The target is sporulation protein YqfC from Bacillota.

Target sequence: MDLRRGVSEALDLPKEIMLDLPLISLMGREEITIENHKGILTYGEESIRIGTKAGTLCIRGEDLGLKQLTTDVLVITGKVVALEFLT

Starting nanobody, numbered sequentially along its chain: QVQLQESGGGLVQAGGSLTLSCAVSGLISSIDSLGWFRQAPGKEREFVAAIEWDSGRAYYTDSVKGRFTISRDNAKNTVFLQMNSLKPEDTAVYYCAAWPRPGYYSSPNPNGAGYWGQGTQVTVSS

In silico complex, binder last:
Amino acid sequence: MDLRRGVSEALDLPKEIMLDLPLISLMGREEITIENHKGILTYGEESIRIGTKAGTLCIRGEDLGLKQLTTDVLVITGKVVALEFLT
Amino acid sequence: QVQLQESGGGLVQAGGSLTLSCAVSGLISSIDSLGWFRQAPGKEREFVAAIEWDSGRAYYTDSVKGRFTISRDNAKNTVFLQMNSLKPEDTAVYYCAAWPRPGYYSSPNPNGAGYWGQGTQVTVSS
Repeated sequence: MDLRRGVSEALDLPKEIMLDLPLISLMGREEITIENHKGILTYGEESIRIGTKAGTLCIRGEDLGLKQLTTDVLVITGKVVALEFLT
Repeated sequence: QVQLQESGGGLVQAGGSLTLSCAVSGLISSIDSLGWFRQAPGKEREFVAAIEWDSGRAYYTDSVKGRFTISRDNAKNTVFLQMNSLKPEDTAVYYCAAWPRPGYYSSPNPNGAGYWGQGTQVTVSS
């Protein structure tokens, strides 16, 4: 509750806090870009798990590939079926 | 086009150390980052460590922090993984991987644009 309540109480969040949140962008169902991630956890052609401040993100699909992997940006390609935040 | 060749795997006792190497050849200027994944039987490939080629900034999965160090030698076009305080749980095939800079995605394979090595076995006996 504290982190969520802190965010909702701020009119203009500090950049450091906002930069911790993942920015997830889809290009159709063929490419996902995750900015400000906390690191990839596992890779498989049908699922990829990524750590984020908002929880573990699971990308499900077919023929998934890692197009780019840096400290700030992760780009995944393939046939995207679902995005799911795990607990 | 880039080729990756791993070396340095083998059998080591728990508590021991091992250094993995990944020699990079081909269009090296196209490479933005390199790293290591590992895969134990029956499991998905797990991220271990990566390094950004230009900055030298490194990052690690939690279970290896403080024990593993990734580094690069620009003169030899080689990335290293120094593994200390090895545990039986570190037993896996270790794969080197590399990812191109933006702008070098001229012909993307829908399954992925990164490059992977063939893997080197690391076995940690207790």

Every structure and every effect on binding described here is predicted by computation, not measured.

The first variant, Asp32→Asn in the binder's CDR1, is predicted to be damaging. Asp32 lies at the edge of the interface, grazing the target's Gln68 and Thr70, and asparagine keeps only the brush with Thr70. The two side chains have nearly the same shape, so the loss may reflect the missing charge or a changed hydrogen-bonding pattern.

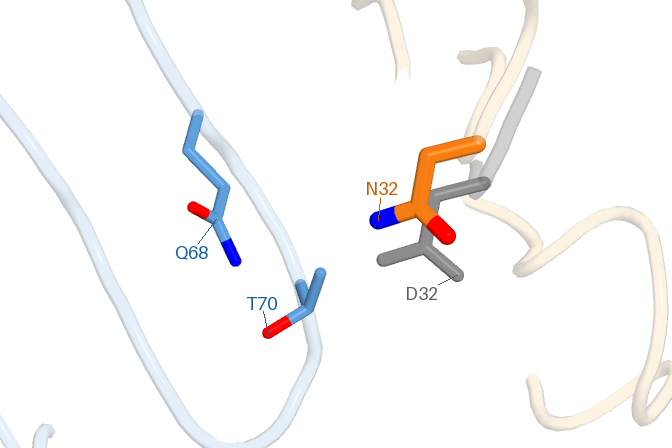
Asp32→Asn near the target's Gln68 and Thr70, with the old side chain in gray, the new one in orange and target residues in blue. Only one of the repeated predictions is pictured each time, with dashes for its possible hydrogen bonds; a bond that most other predictions lack is treated as absent in the text.

Gly112→Ser with Ala113→Val, both in CDR3, is also predicted to be damaging. Valine extends alanine's packing against the target's Lys67 to include Leu66, while serine loses glycine's light contact with the target's Gly65 and Leu66. Extra packing at one position does not ensure a better design, though either substitution could be responsible.

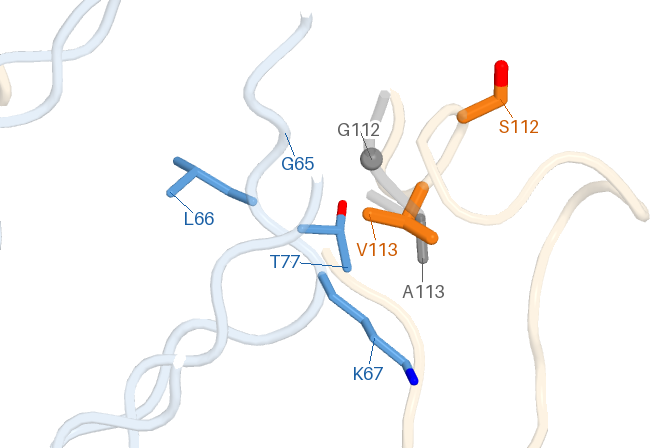
Ala113→Val and Gly112→Ser beside the target's Gly65, Leu66, Lys67 and Thr77.

Pairing Pro100→Glu with Gly114→Arg in CDR3 is predicted to be severely damaging, and no reliable complex emerges. In the incumbent, the best design so far, Pro100 just reaches the target's Lys67, and Gly114 makes a backbone-to-backbone hydrogen bond with the target's Leu66. Such a bond needs the chains close together, which a bulky arginine may prevent. Losing proline could also loosen the loop.

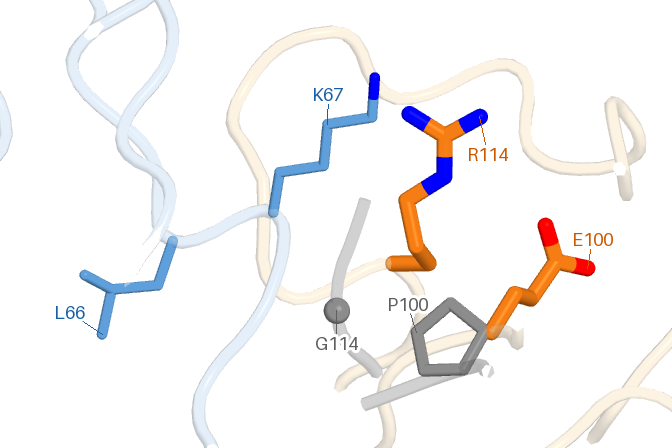
Gly114→Arg and Pro100→Glu, with the target's Leu66 and Lys67.

The variant combining Glu52→His in CDR2 and Trp99→Met in CDR3 is predicted to be highly damaging. Glu52 normally hydrogen-bonds to the target's Thr71. Trp99 rests against the target's Leu66, Gln68 and Leu69 and hydrogen-bonds to the Leu66 backbone. Methionine offers neither tryptophan's broad ring nor its NH donor, a plausible reason for the loss, but the variant cannot be placed with confidence and the histidine may share the blame.

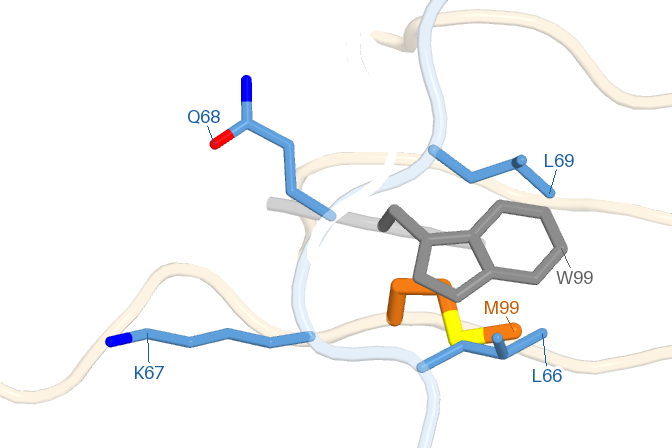
Trp99→Met among the target's Leu66, Lys67, Gln68 and Leu69.

On its own, Asn111→Leu in CDR3 is predicted to be damaging. Asparagine skims the target's Tyr43, Asp63, Leu64 and Gly65, whereas leucine finds no lasting contact. This partly polar patch appears to offer leucine nowhere to bury itself, and asparagine may also help shape the loop.

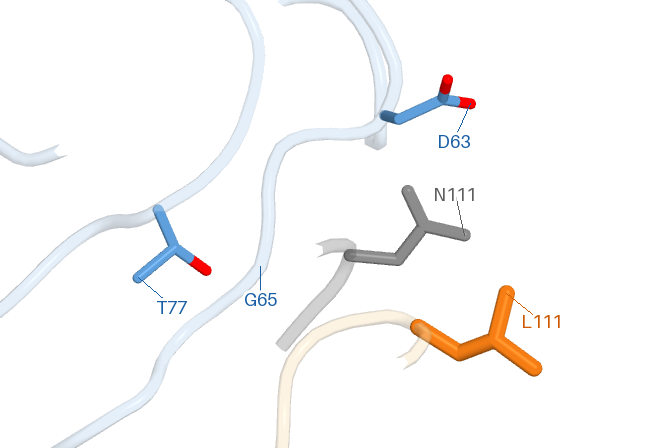
Asn111→Leu near the target's Asp63, Gly65 and Thr77.

Tyr105→Arg together with Ala113→Leu, both in CDR3, is predicted to be tolerated, leaving the design about level with the incumbent. Both original residues lean on the target's Lys67. Arginine, which shares that lysine's charge, makes no consistent contact, and leucine settles against the target's Gly65 instead. Elsewhere, the binder's Arg57 gains a salt bridge to the target's Asp72. Gains and losses may cancel, and the starting design remains the incumbent.

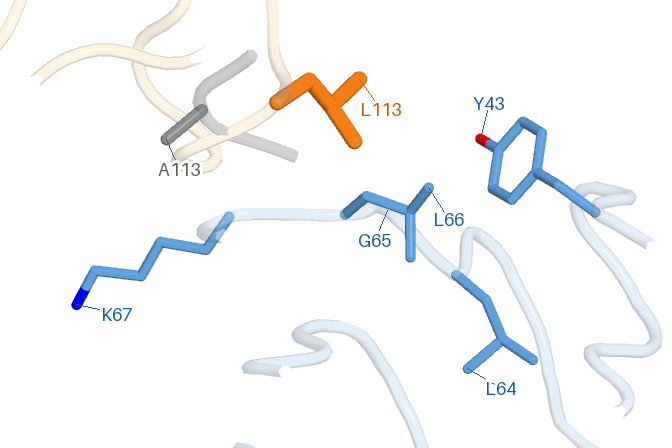
Ala113→Leu with the target's Tyr43 and Leu64 through Lys67.

The single substitution Tyr105→Trp is predicted to be advantageous. Tyrosine covers only the target's Lys67, while tryptophan spans both Lys67 and Gln68. Lysine and glutamine have polar tips but hydrocarbon stems, and a wider aromatic face probably covers those stems better. The binder's framework residue Arg45 also gains packing against the target's Tyr43. This variant becomes the incumbent.

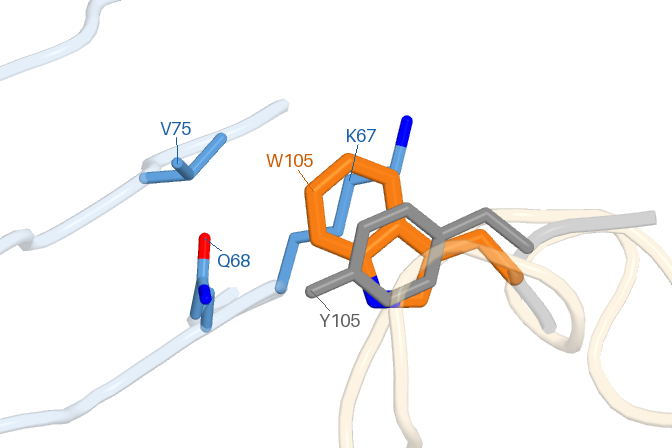
Tyr105→Trp beside the target's Lys67, Gln68 and Val75.

Asp32→His with Trp105→Met is predicted to be damaging. Histidine sits more firmly against the target's Thr70 than aspartate does, and the binder's Trp99 picks up the target's Lys67. Methionine, however, keeps none of Trp105's hold on Lys67 and Gln68. This fits a preference for a flat ring at position 105, although replacing Asp32 may carry its own cost.

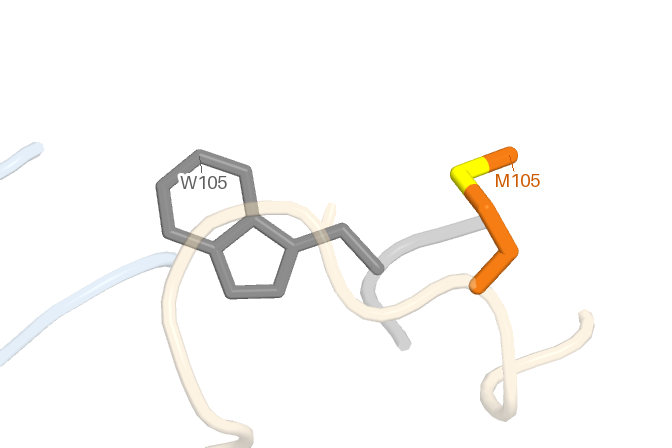
Trp105→Met, with the old binder laid onto the new pose and no target residue near enough to be drawn.

One position further along CDR3, Ser106→Gly is predicted to be damaging. Neither residue holds a contact with the target, yet the neighboring Trp105 loses its packing against the target's Lys67 and Gln68. Glycine allows more backbone freedom, so serine probably helps keep the tryptophan in place. A residue can matter without touching the target.

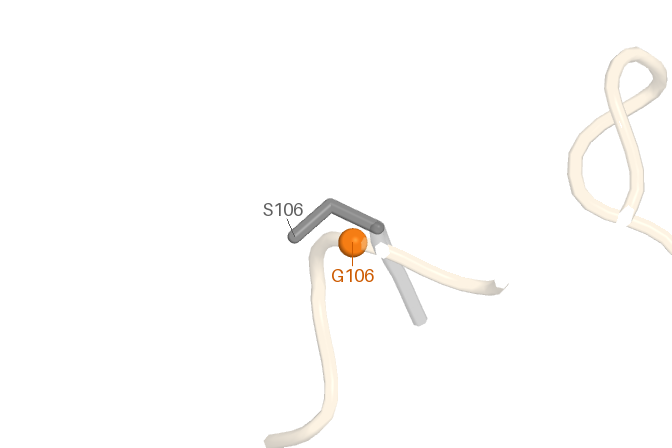
Ser106→Gly, with no target residue within drawing range.

Ala113→Gly, made alone, is predicted to be damaging. Alanine and glycine both sit lightly against the target's Leu66 and Lys67, so the local contacts do not explain the result. Further away, the binder's Glu52 loses a hydrogen bond to the backbone of the target's Thr71, which may signal a small shift in the whole binding pose.

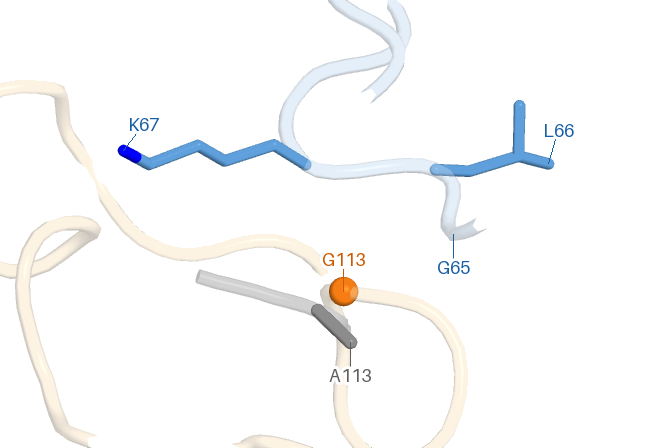
Ala113→Gly next to the target's Gly65, Leu66 and Lys67.

Combining Tyr59→Ser in CDR2 with Ala113→Pro is predicted to be severely damaging, with no dependable binding pose. In the incumbent, Tyr59 lies against the target's Thr70 and Thr71 and hydrogen-bonds to the backbone of its Leu69. Serine keeps a hydroxyl but lacks the ring's reach and surface. Proline, for its part, could distort the backbone just before Gly114, so both substitutions are suspects.

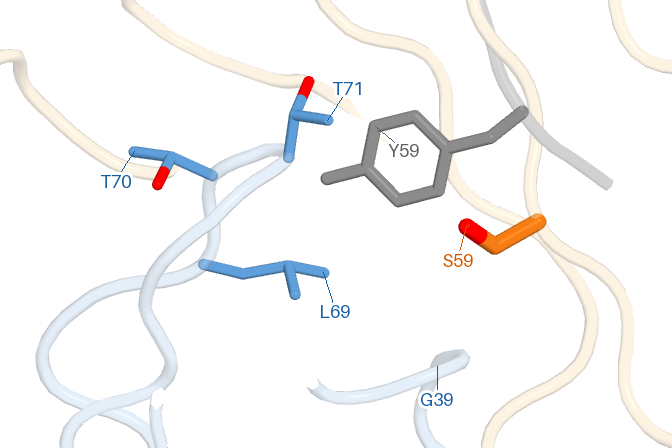
Tyr59→Ser with the target's Gly39, Leu69, Thr70 and Thr71.

For Tyr59→Asp with Gly114→Phe, the prediction is again strongly damaging, and the complex is too uncertain to read new contacts from. Aspartate puts a short, charged group where a ring covered the target's Thr70 and Thr71. Phenylalanine adds bulk where the binder's backbone bonds to the target's Leu66. Either could plausibly disrupt the fit.

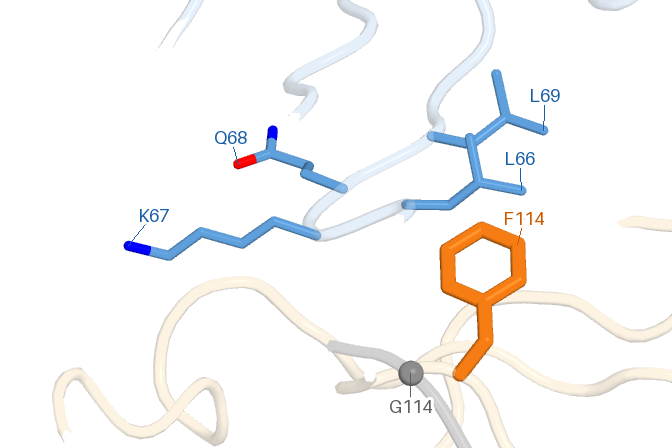
Gly114→Phe beside the target's Leu66, Lys67, Gln68 and Leu69.

Ser29→Phe in CDR1 with Gly103→Glu in CDR3 is predicted to be advantageous. Neither position engages the target consistently, before or after, but the binder's Trp99 gains packing against the target's Lys67. The benefit may come from how the loops are arranged, though the contacts say little and cannot assign it to either substitution. Both are carried into the new incumbent.

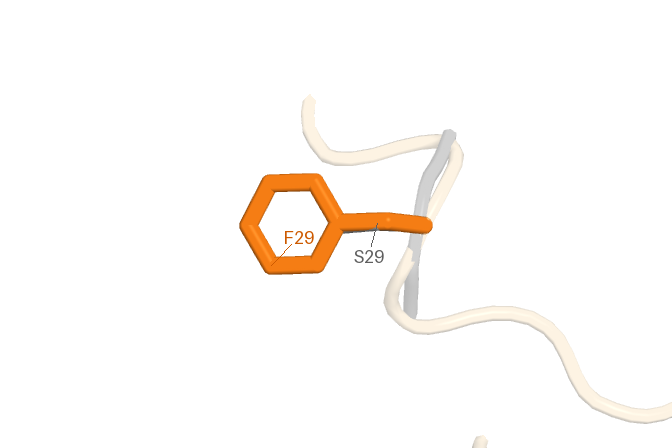
Ser29→Phe, with no target residue close enough to appear.

Asn109→Gly with Ala113→Gly, both in CDR3, is predicted to be advantageous. Position 109 stays clear of the target, and position 113 merely goes from brushing the target's Leu66 to brushing Leu66 and Lys67, too little to explain the gain. Ala113→Gly was damaging alone in an earlier incumbent, so either its effect depends on the surrounding loop or Asn109→Gly outweighs it. The pair joins the incumbent.

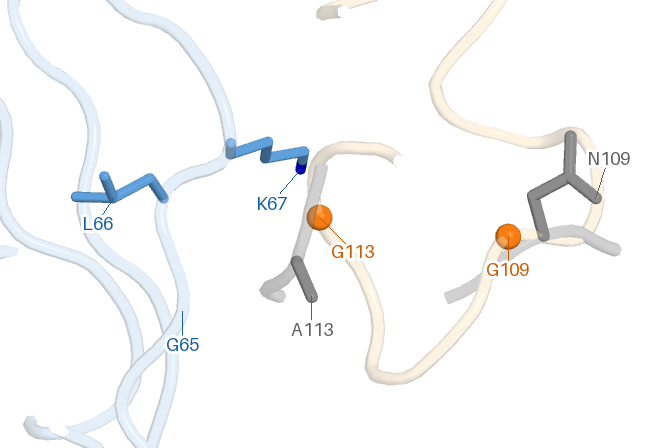
Ala113→Gly and Asn109→Gly, with the target's Gly65, Leu66 and Lys67.

Tyr59→Asp with the reversion Trp105→Tyr is predicted to be highly damaging. Tyr59, which by now hydrogen-bonds to the backbone of the target's Thr70 and packs against Thr70 and Thr71, gives way to an aspartate that only grazes the target's Gly39. Tyr105 keeps the target's Lys67 but gives up Gln68. The binder also loses Asp32's hydrogen bond to Gln68 and Glu52's packing against Thr70. The reversion undoes an earlier gain, but the size of the drop suggests that losing Tyr59 matters too.

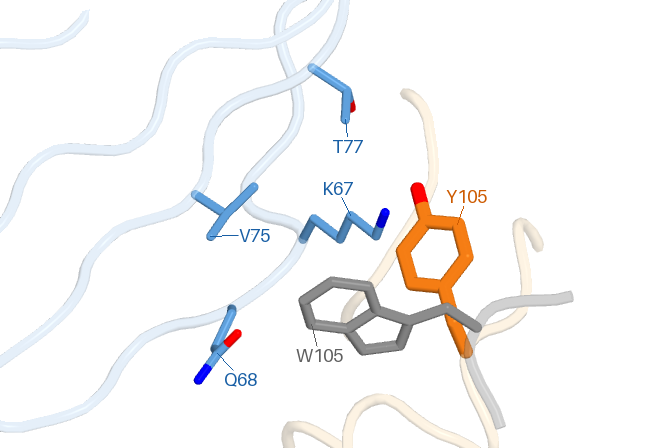
Trp105→Tyr near the target's Lys67, Gln68, Val75 and Thr77.

The pair Tyr59→Glu and Gly114→Arg is predicted to be severely damaging and yields no trustworthy pose. Glutamate reaches further than aspartate but still has no ring to lay on the target's Thr70 and Thr71, and arginine may again crowd the backbone bond to its Leu66. Every variant altering either position so far fares very badly, though each carries a second substitution.

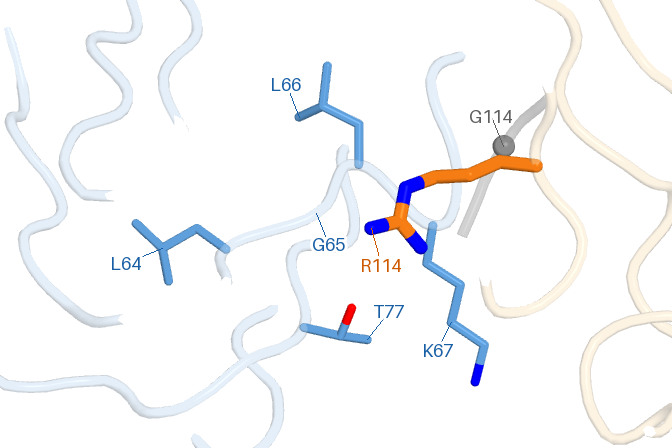
Gly114→Arg with the target's Leu64 through Lys67 and Thr77.

Arg101→Ser in CDR3 is predicted to be tolerated. Neither side chain has a stable contact with the target, and although the binder's Trp99 loses its packing against the target's Gln68, the design fares about the same. The long, charged side chain seems dispensable here, but with no clear gain the incumbent stands.

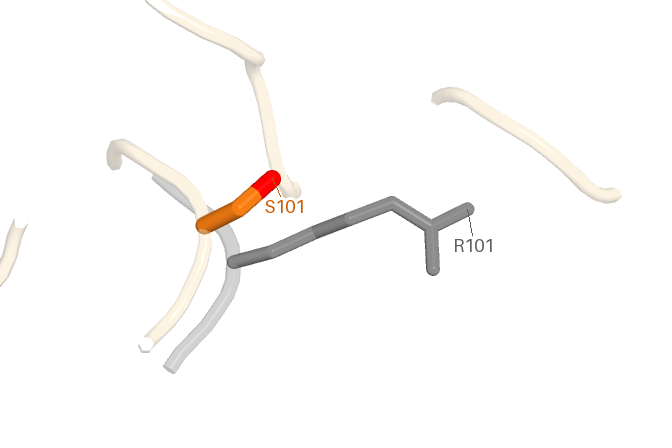
Arg101→Ser, with no target residue near enough to be shown.

Asp32→Thr with Gly112→His is predicted to be damaging. In this incumbent Asp32 hydrogen-bonds to the target's Gln68, which threonine only skirts. Histidine keeps glycine's faint contact with the target's Lys67 but not with Thr77, and the binder's Gly114 loses its backbone bond to the target's Leu66. A side chain at position 112 may push this stretch of CDR3 out of place, though the two substitutions cannot be separated.

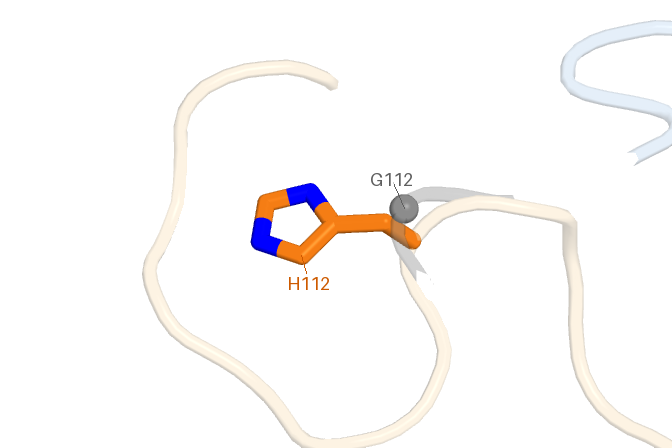
Gly112→His, with no target residue in drawing range.

The best design overall carries Ser29→Phe, Gly103→Glu, Tyr105→Trp, Asn109→Gly and Ala113→Gly. It is predicted to be far better than the starting nanobody, and its interface is modelled with confidence.

Final sequence: QVQLQESGGGLVQAGGSLTLSCAVSGLIFSIDSLGWFRQAPGKEREFVAAIEWDSGRAYYTDSVKGRFTISRDNAKNTVFLQMNSLKPEDTAVYYCAAWPRPEYWSSPGPNGGGYWGQGTQVTVSS

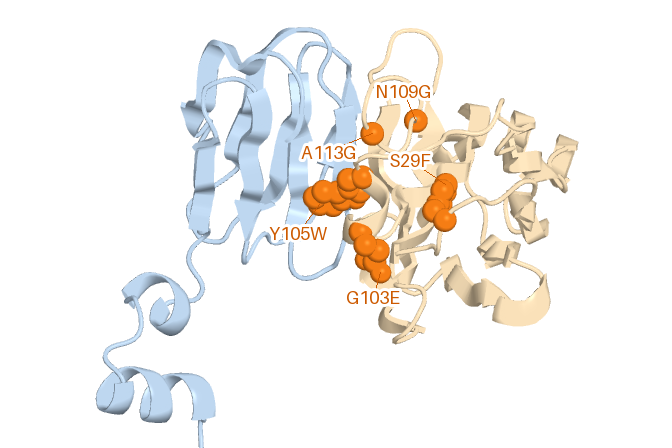
The whole final complex, with the target in pale blue, the binder in pale orange and side chains that differ from the start as orange spheres.

The predictions favor a binder that covers the target from Leu66 to Asp72 with aromatic rings and well-placed polar groups. Along the target's strand from Leu66 to Leu69, they favor tryptophan at binder position 99, for packing and a hydrogen bond to the Leu66 backbone, and at position 105, to span Lys67 and Gln68. Glycine at binder position 114 appears to leave room for backbone pairing with Leu66, while Asp32 hydrogen-bonds to the target's Gln68 and Ser33 to its Leu69 backbone. At the target's Thr70 and Thr71 loop, the favored partners are the ring of Tyr59 and the hydrogen-bonding Glu52, with Arg57 supplying a positive charge for the target's Asp72.

The framework carries the rest, although no variant tests it. The binder's Phe37, Phe47 and Trp116 cover a hydrophobic surface that includes the target's Ile40, Tyr43 and Leu69, while the backbones of Arg45 and Phe47 pair with the target's Tyr43 and Leu41.

On evidence that comes largely from paired substitutions, the predictions disfavor small or acidic residues at binder position 59, bulk at 114, added side chains at 112, methionine in place of either CDR3 tryptophan, and replacement of Asp32. They also favor keeping Ser106 and Asn111, which seem to support the shape of CDR3 while making little or no contact with the target.